Designing a minibinder against a DUF4298 domain-containing protein

The target is a DUF4298 domain-containing protein, and the sequence here may be just one domain of it. The site is mostly helical, with exposed nonpolar side chains among many acidic ones.

Target sequence: MKKDVIENEKRLNELTDLLNELNEVLDKLEAKTEDLNKLKEYYISEEYMNDVDISNETDEYDDIACGVLSEDLAYDLLGDSHQTSIRMLEIATKMIKEY

Starting binder, 94 residues: MSEEERLFAELIELFEELAQEAPDFAEYFLLLKPHALWALRKALKGSPNVARAIAQLYREFSRVSAKIEGRPEVEPDRERVFEIFEELEEIARR

Here is the predicted structure of the unmutated complex.
């Protein structure tokens, strides 16, 4: 049916574009897994806690960006990263099971 | 074991329990354990910045608590953590 060809050509093009975009982002993410782990190692360390104290009690760090020492930015990123990893597993599982 | 030490120990145990009860949010709870240990260390040393460490822990927990609010399996432990924070804040005001 001509209608079926038109509909499935659209599906092919949209899914091809989506999968290419996803793979580009996945390549970037895979390249950053070590950096993510190092950020977590810093965040859970005594050094982090000491740096928070220095940042709040002195002006030593006033000339640099200290968003990593905030009470929420690193916490949210690390927690959100784990949450996103679970979501990726759930989506992958659904795709395989429905395949 | 001091009142503060007991409260921090219970807090750390509750974070582990919450991670098991809400495994989809486990990392948010497990990240709090080292911060609670460092806050306890400040308290045992009498450091003047222990209140700031407690306040950060409270704000971090409040963020994940909002994401799991209403789940019956976590509510008793979630409520107990907030009670512990109130007790720790009261001790800090003494």
């Amino acid at each position: 049916m001509k209608k079926d060809v038109i509909e499935n050509e659209k599906r092919l093009n949209e899914l091809t574009d989506l999968l290419n975009e996803l793979n580009e982002v996945l390549d970037k993410l895979e390249a950053k897994t070590e950096d993510l782990n190092k950020l977590k190692e810093y965040y859970i360390s005594e050094e982090y806690m000491n740096d928070v104290d220095i940042s709040n009690e002195t002006d030593e760090y006033d000339d640099i960006a200290c968003g990593v020492l905030s009470e929420d930015l690193a916490y949210d990123l690390l927690g959100d990263s784990h949450q996103t990893s679970i979501r990726m597993l759930e989506i992958a599982t659904k795709m395989i099971k429905e395949y | 074991m001091s009142e503060e030490e007991r409260l921090f120990a219970e807090l750390i145990e509750l974070f582990e329990e919450l991670a098991q009860e809400a495994p989809d949010f486990a990392e948010y709870f497990l990240l709090l354990k080292p911060h609670a240990l460092w806050a306890l260390r400040k308290a045992l040393k009498g450091s003047p910045n222990v209140a700031r460490a407690i306040a950060q822990l409270y704000r971090e927990f409040s963020r994940v608590s909002a994401k799991i609010e209403g789940r019956p399996e976590v509510e008793p432990d979630r409520e107990r953590v907030f009670e512990i924070f109130e007790e720790l804040e009261e001790i800090a005001r003494r």

The binder lays its second and third helices across target Tyr43, Ile44, Met49 and Tyr75, with Asp53, Glu57, Glu71 and Asp76 around them. All structures and effects on binding are computed, and none has been tested experimentally. Each trial is compared with the template, meaning the best design so far.

Trial 1 combines K42Y, N49R and R63H, and predicted affinity falls sharply. In the template, binder Lys42 and Arg63 form salt bridges with target Asp53 and Asp76, while binder Asn49 hydrogen-bonds to target Asp53 and Glu57. The variant cannot be placed reliably, so its contacts are unknown and no single substitution can be blamed.

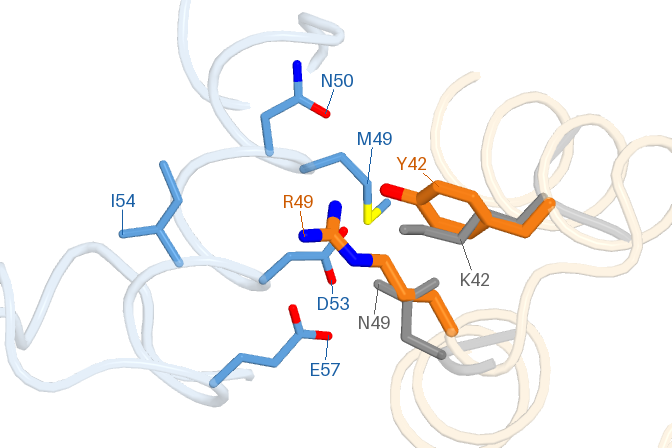
N49R and K42Y overlaid on the template pose near target Met49, Asp53 and Glu57, with old side chains gray, new ones orange and target residues blue. Each close-up shows one of several predicted models, with close polar atoms joined by dashes; the text counts only contacts that most of the models share.

Trial 2 makes E27M, K45R and E60Q, and predicted affinity increases. Binder Met27 gives up the glutamate's salt bridge to target Lys40 and lies against Gly79 and His82. Binder Arg45 pairs with target Glu46, where lysine had no lasting partner. Binder Gln60 keeps the hydrogen bond to target Tyr43 and adds one to the Glu71 backbone, while losing a backbone bond with Tyr75. Shedding negative charge plausibly suits this acidic surface, though the trial cannot divide the credit. All three substitutions carry forward.

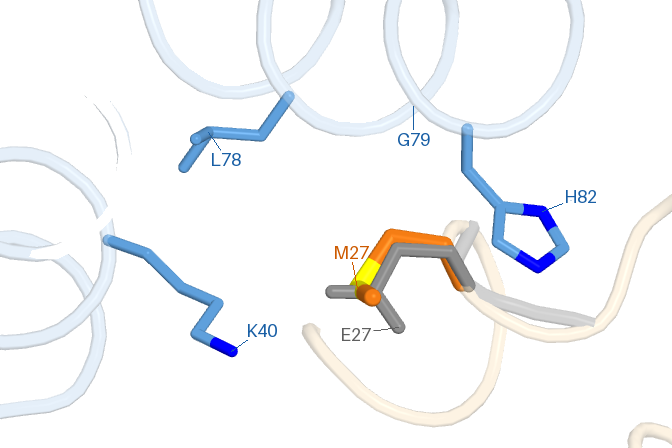
E27M beside target Lys40, Leu78, Gly79 and His82.

With P23N, P34W and H35W, trial 3 is expected to be a much weaker binder. Binder Pro23 only grazes the target, but Pro34 rests on target Ile44, and His35 sits against Tyr43, Tyr48 and Met49, hydrogen-bonding to the Tyr43 backbone. No dependable complex emerges. Adjacent tryptophans may be too bulky for this central spot.

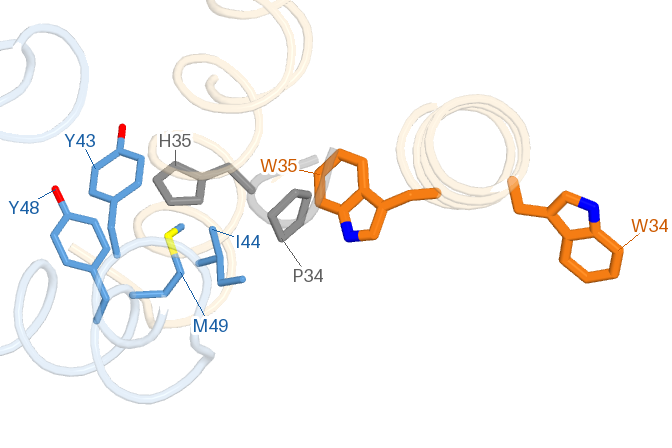
H35W and P34W overlaid on the template pose near target Tyr43, Ile44, Tyr48 and Met49.

Trial 4 is Q56P alone, and predicted affinity decreases. Binder Gln56 leans on target Glu71, whereas proline makes no persistent contact. Binder Trp38 also loses its hold on target Ile44, Ser45 and Glu46. Proline lacks the backbone NH that a helix needs, so it may distort the third helix and shift the fit.

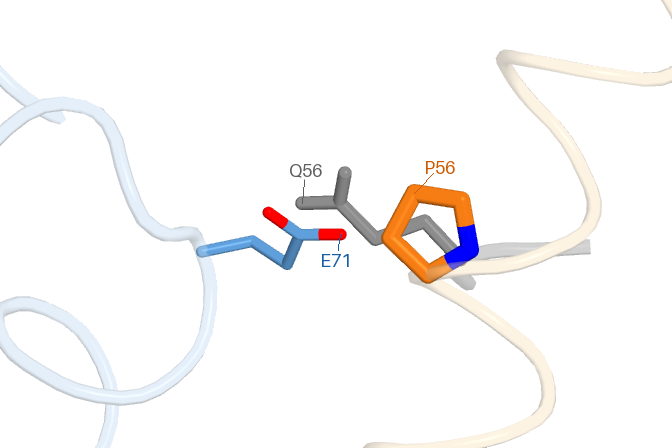
Q56P near target Glu71.

Trial 5 puts Q56K at the same position and is less likely to bind, by the model. Binder Lys56 touches target Glu71 as glutamine did, without forming a salt bridge, and binder Arg59 gains one with target Asp72. These contacts do not explain the loss, but a positive charge near an acid is evidently no guarantee of improvement.

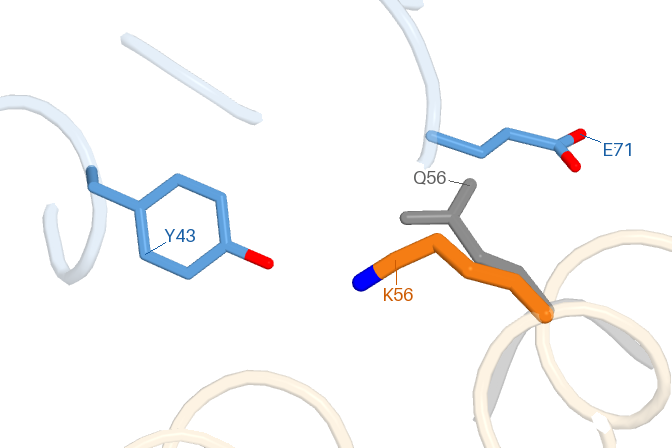
Q56K with target Tyr43 and Glu71.

In trial 6, D24L, W38Y and R45A together lower predicted affinity. Binder Leu24 trades a backbone hydrogen bond with target Gln83 for contact with Ile86. Binder Tyr38 keeps target Met49 and hydrogen-bonds to Asn50, but loses the tryptophan's contacts with Ile44, Ser45 and Glu46. Binder Ala45 cannot bridge to target Glu46. Letting go of that stretch is a plausible cause.

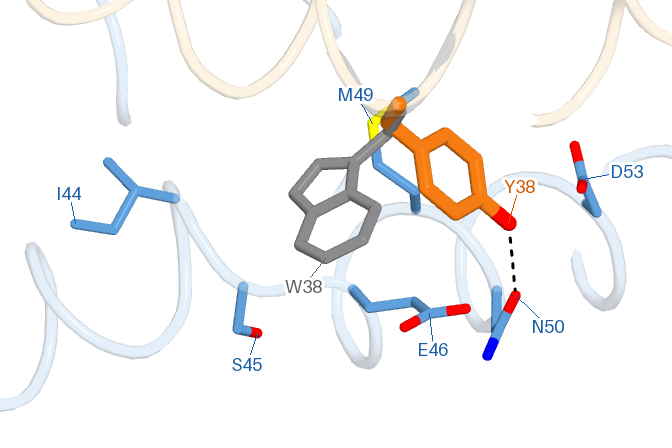
W38Y among target Ile44, Ser45, Glu46, Met49 and Asn50.

Trial 7 makes only L31I and is expected to be a stronger binder. Binder Ile31 retains leucine's contacts with target Tyr43, Tyr75 and Leu78 and also reaches Ile44. Elsewhere, binder Met27 meets target Leu78, Trp38 hydrogen-bonds to the target's Ser45 backbone, and Gln56 bonds to target Tyr48. Isoleucine is the same size as leucine but branches nearer the backbone, which seems to fit this hydrophobic patch better. This variant becomes the template.

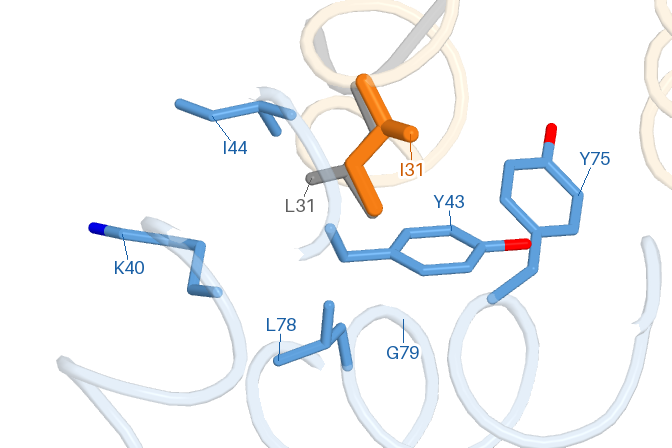
L31I among target Tyr43, Ile44, Tyr75 and Leu78.

For F25Y, Y28N and K42Y in trial 8, predicted affinity falls. Binder Tyr25 touches target Gln83 just as phenylalanine did. The shorter binder Asn28 stays on target Tyr75 but loses Gly79 and the hydrogen bond to Asp80. Binder Tyr42 replaces the salt bridge to target Asp53 with hydrogen bonds to that residue and the Met49 backbone. Binder Arg52 also loses its bridge to target Glu57, so there are several possible causes.

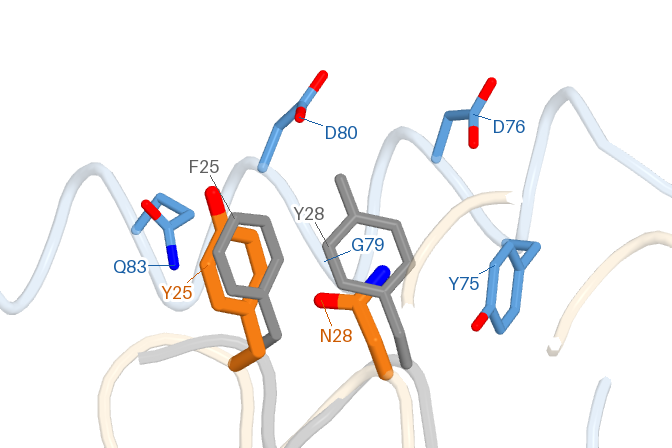
Y28N and F25Y near target Tyr75, Gly79, Asp80 and Gln83.

Trial 9, R52M, is far less likely to bind, by the model. Binder Arg52 forms salt bridges with target Asp53 and Glu57, while methionine keeps only the contact with target Asn56. Since nothing else is substituted, this is good evidence that the arginine matters, most likely because its charged head complements those neighboring acids.

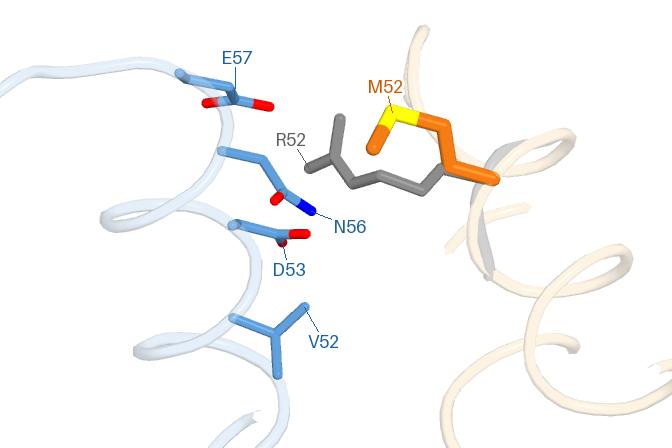
R52M beside target Asp53, Asn56 and Glu57.

Trial 10 restores a starting residue with Q60E, and predicted affinity decreases steeply. Binder Glu60 still contacts target Tyr43 and Tyr75 but loses Glu71, including the hydrogen bond to its backbone. Glutamine's amide can donate to a backbone carbonyl, while a charged glutamate cannot and may be repelled by the nearby acids. This suggests that E60Q contributed to the gain in trial 2.

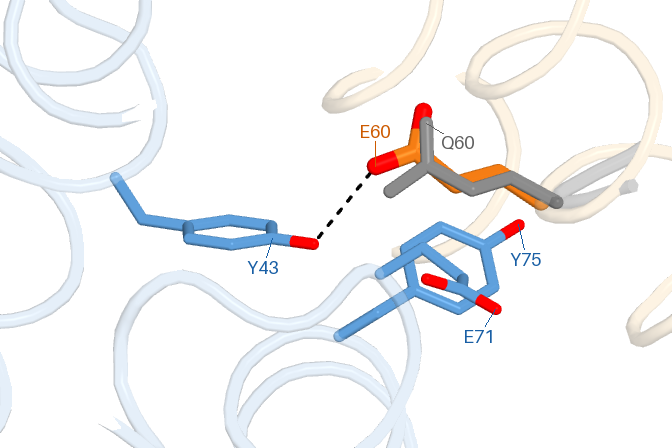
Q60E with target Tyr43, Glu71 and Tyr75.

R41Y, R45M and R63H make up trial 11, which is expected to be a far weaker binder. Binder Arg41 and Arg45 each pair with target Glu46, and neither replacement holds on to the target. Binder His63 touches target Tyr75 and hydrogen-bonds to Asp76, but the salt bridge there and the contact with Asp72 are gone. Removing so much positive charge probably explains the result, though no arginine is tested alone.

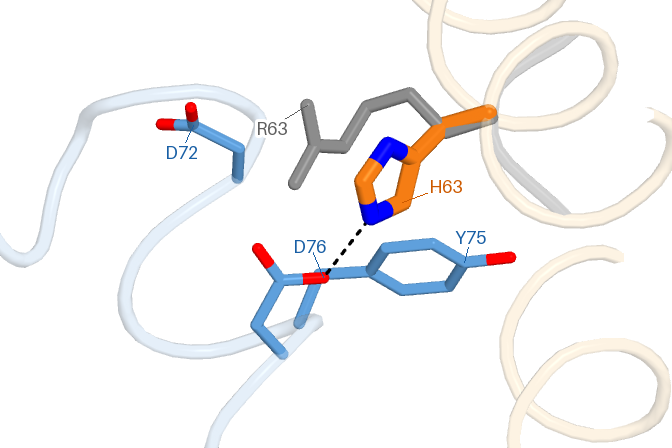
R63H near target Asp72, Tyr75 and Asp76.

Trial 12 introduces L32Q, R41Q and Q56L, and predicted affinity falls a long way. In the template, binder Leu32 rests on target Tyr75, Arg41 pairs with target Glu46, and Gln56 hydrogen-bonds to target Tyr48. Each replacement changes the chemistry behind one of these contacts, but the modeled placement is too uncertain to show which matters.

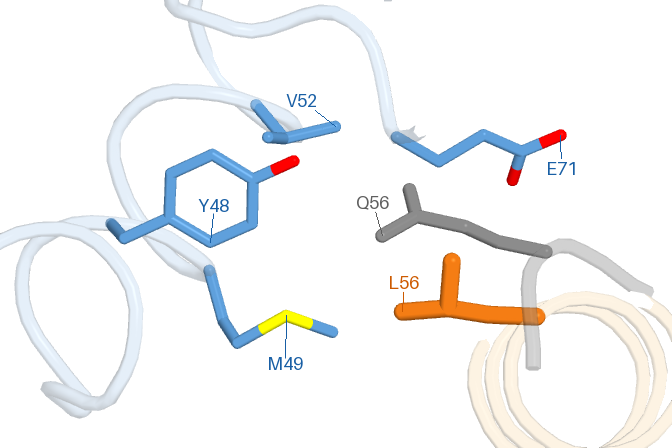
Q56L near target Tyr48, Met49, Val52 and Glu71.

Trial 13 carries F25L, P34G and V64Y and is less likely to bind, by the model. The smaller binder Leu25 and Gly34 hardly reach target Gln83 and Ile44, respectively. Binder Tyr64 gains a firmer contact with target Tyr75 and a hydrogen bond to Asp76. That addition apparently fails to offset the losses, and glycine may also loosen the helix.

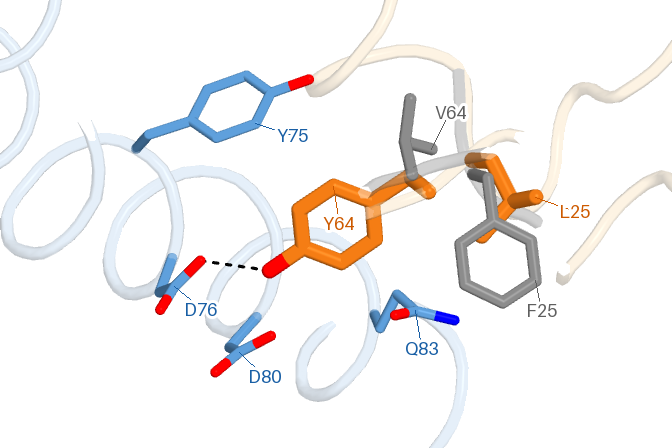
V64Y and F25L near target Tyr75, Asp76 and Gln83.

With L32R, R41Q and N49D in trial 14, predicted affinity decreases greatly. No trustworthy binding arrangement is found. The substitutions put a charge where binder Leu32 met the ring of target Tyr75, remove a partner of target Glu46, and place an acid where binder Asn49 bonded to target Asp53 and Glu57. Any of these could hurt. R41Q is shared with trial 12 but is never isolated.

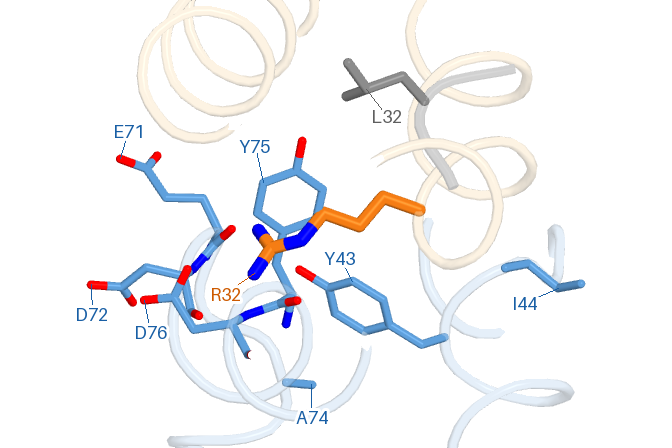
L32R overlaid on the template pose near target Tyr43, Glu71, Asp72 and Tyr75.

Trial 15, I31W, is expected to be a much weaker binder. Binder Trp31 touches everything isoleucine did, plus target Lys40, but neighboring binder Met27 loses target Lys40, Leu78 and Gly79. The large ring seems to crowd its neighbor out. Taken with trial 7, this suggests that shape matters more here than added hydrophobic bulk.

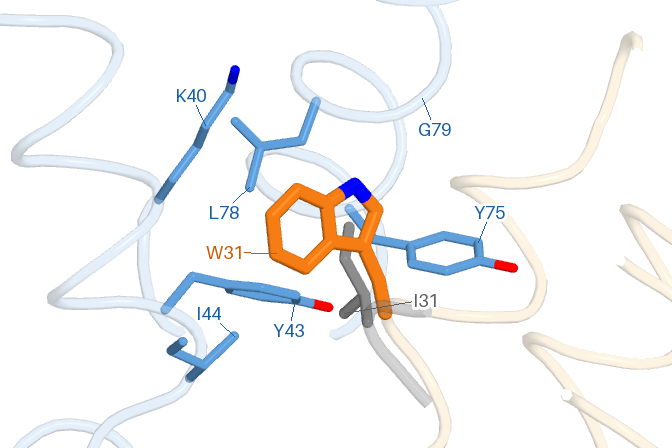
I31W among target Lys40, Tyr43, Ile44, Tyr75 and Leu78.

Trial 16 combines Y28E, P34A and K42Y, and predicted affinity is essentially unchanged. Binder Glu28 keeps only target Tyr75, Ala34 still touches target Ile44, and Tyr42 again hydrogen-bonds to target Asp53 and the Met49 backbone. Tyrosine at 42 is therefore tolerable in this combination, as is losing the ring at 28, which cautions against blaming either change alone for earlier results. The template stays as it is.

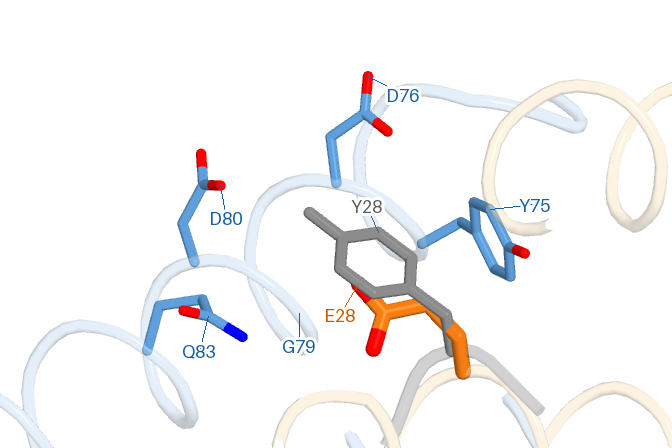
Y28E near target Tyr75, Gly79 and Asp80.

In trial 17, W38I lowers predicted affinity. Binder Ile38 still lies against target Ser45, Glu46 and Met49, but the hydrogen bonds to the backbone of Ile44 and Ser45 disappear. Tryptophan offers a ring NH along with a broad nonpolar face. The tyrosine in trial 6 also missed the Ile44 backbone, so the position of that donor probably matters.

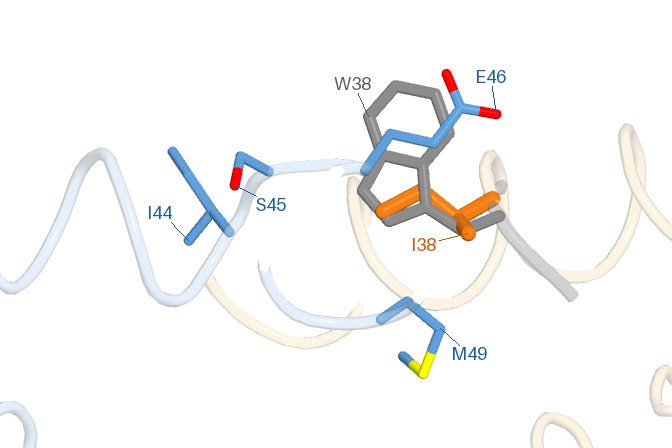
W38I beside target Ile44, Ser45, Glu46 and Met49.

The best design overall comes from trial 7 and carries E27M, L31I, K45R and E60Q. Its interface is modeled with confidence, and it is expected to be a much stronger binder than the starting design.

Final sequence: MSEEERLFAELIELFEELAQEAPDFAMYFLILKPHALWALRKALRGSPNVARAIAQLYRQFSRVSAKIEGRPEVEPDRERVFEIFEELEEIARR

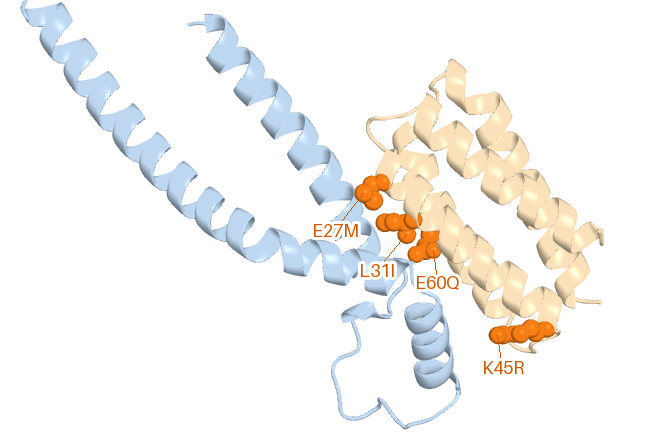
The whole final complex, with the target pale blue, the binder pale orange and side chains that differ from the start as orange spheres.

For this target, the predictions favor a closely fitted hydrophobic center with positive and neutral polar groups around it. The clearest binder preferences are Ile31 in the patch formed by target Tyr43, Ile44, Tyr75 and Leu78; Trp38 along the target's Ile44 and Ser45 backbone; Arg52 between target Asp53 and Glu57; and neutral Gln60 beside target Tyr43 and Glu71. Glutamine is also preferred at binder position 56.

Evidence from combined substitutions is less certain, but supports keeping binder Met27, Leu32 and His35 in the center, Asn49 by target Asp53, and arginines at 41, 45 and 63 facing target Glu46 and Asp76. Binder positions 28, 34 and 42 appear to allow some variation. The predictions argue against excess bulk at 31, proline or lysine at 56, an acid at 60, and stripping away the arginines that meet the target's acidic rim.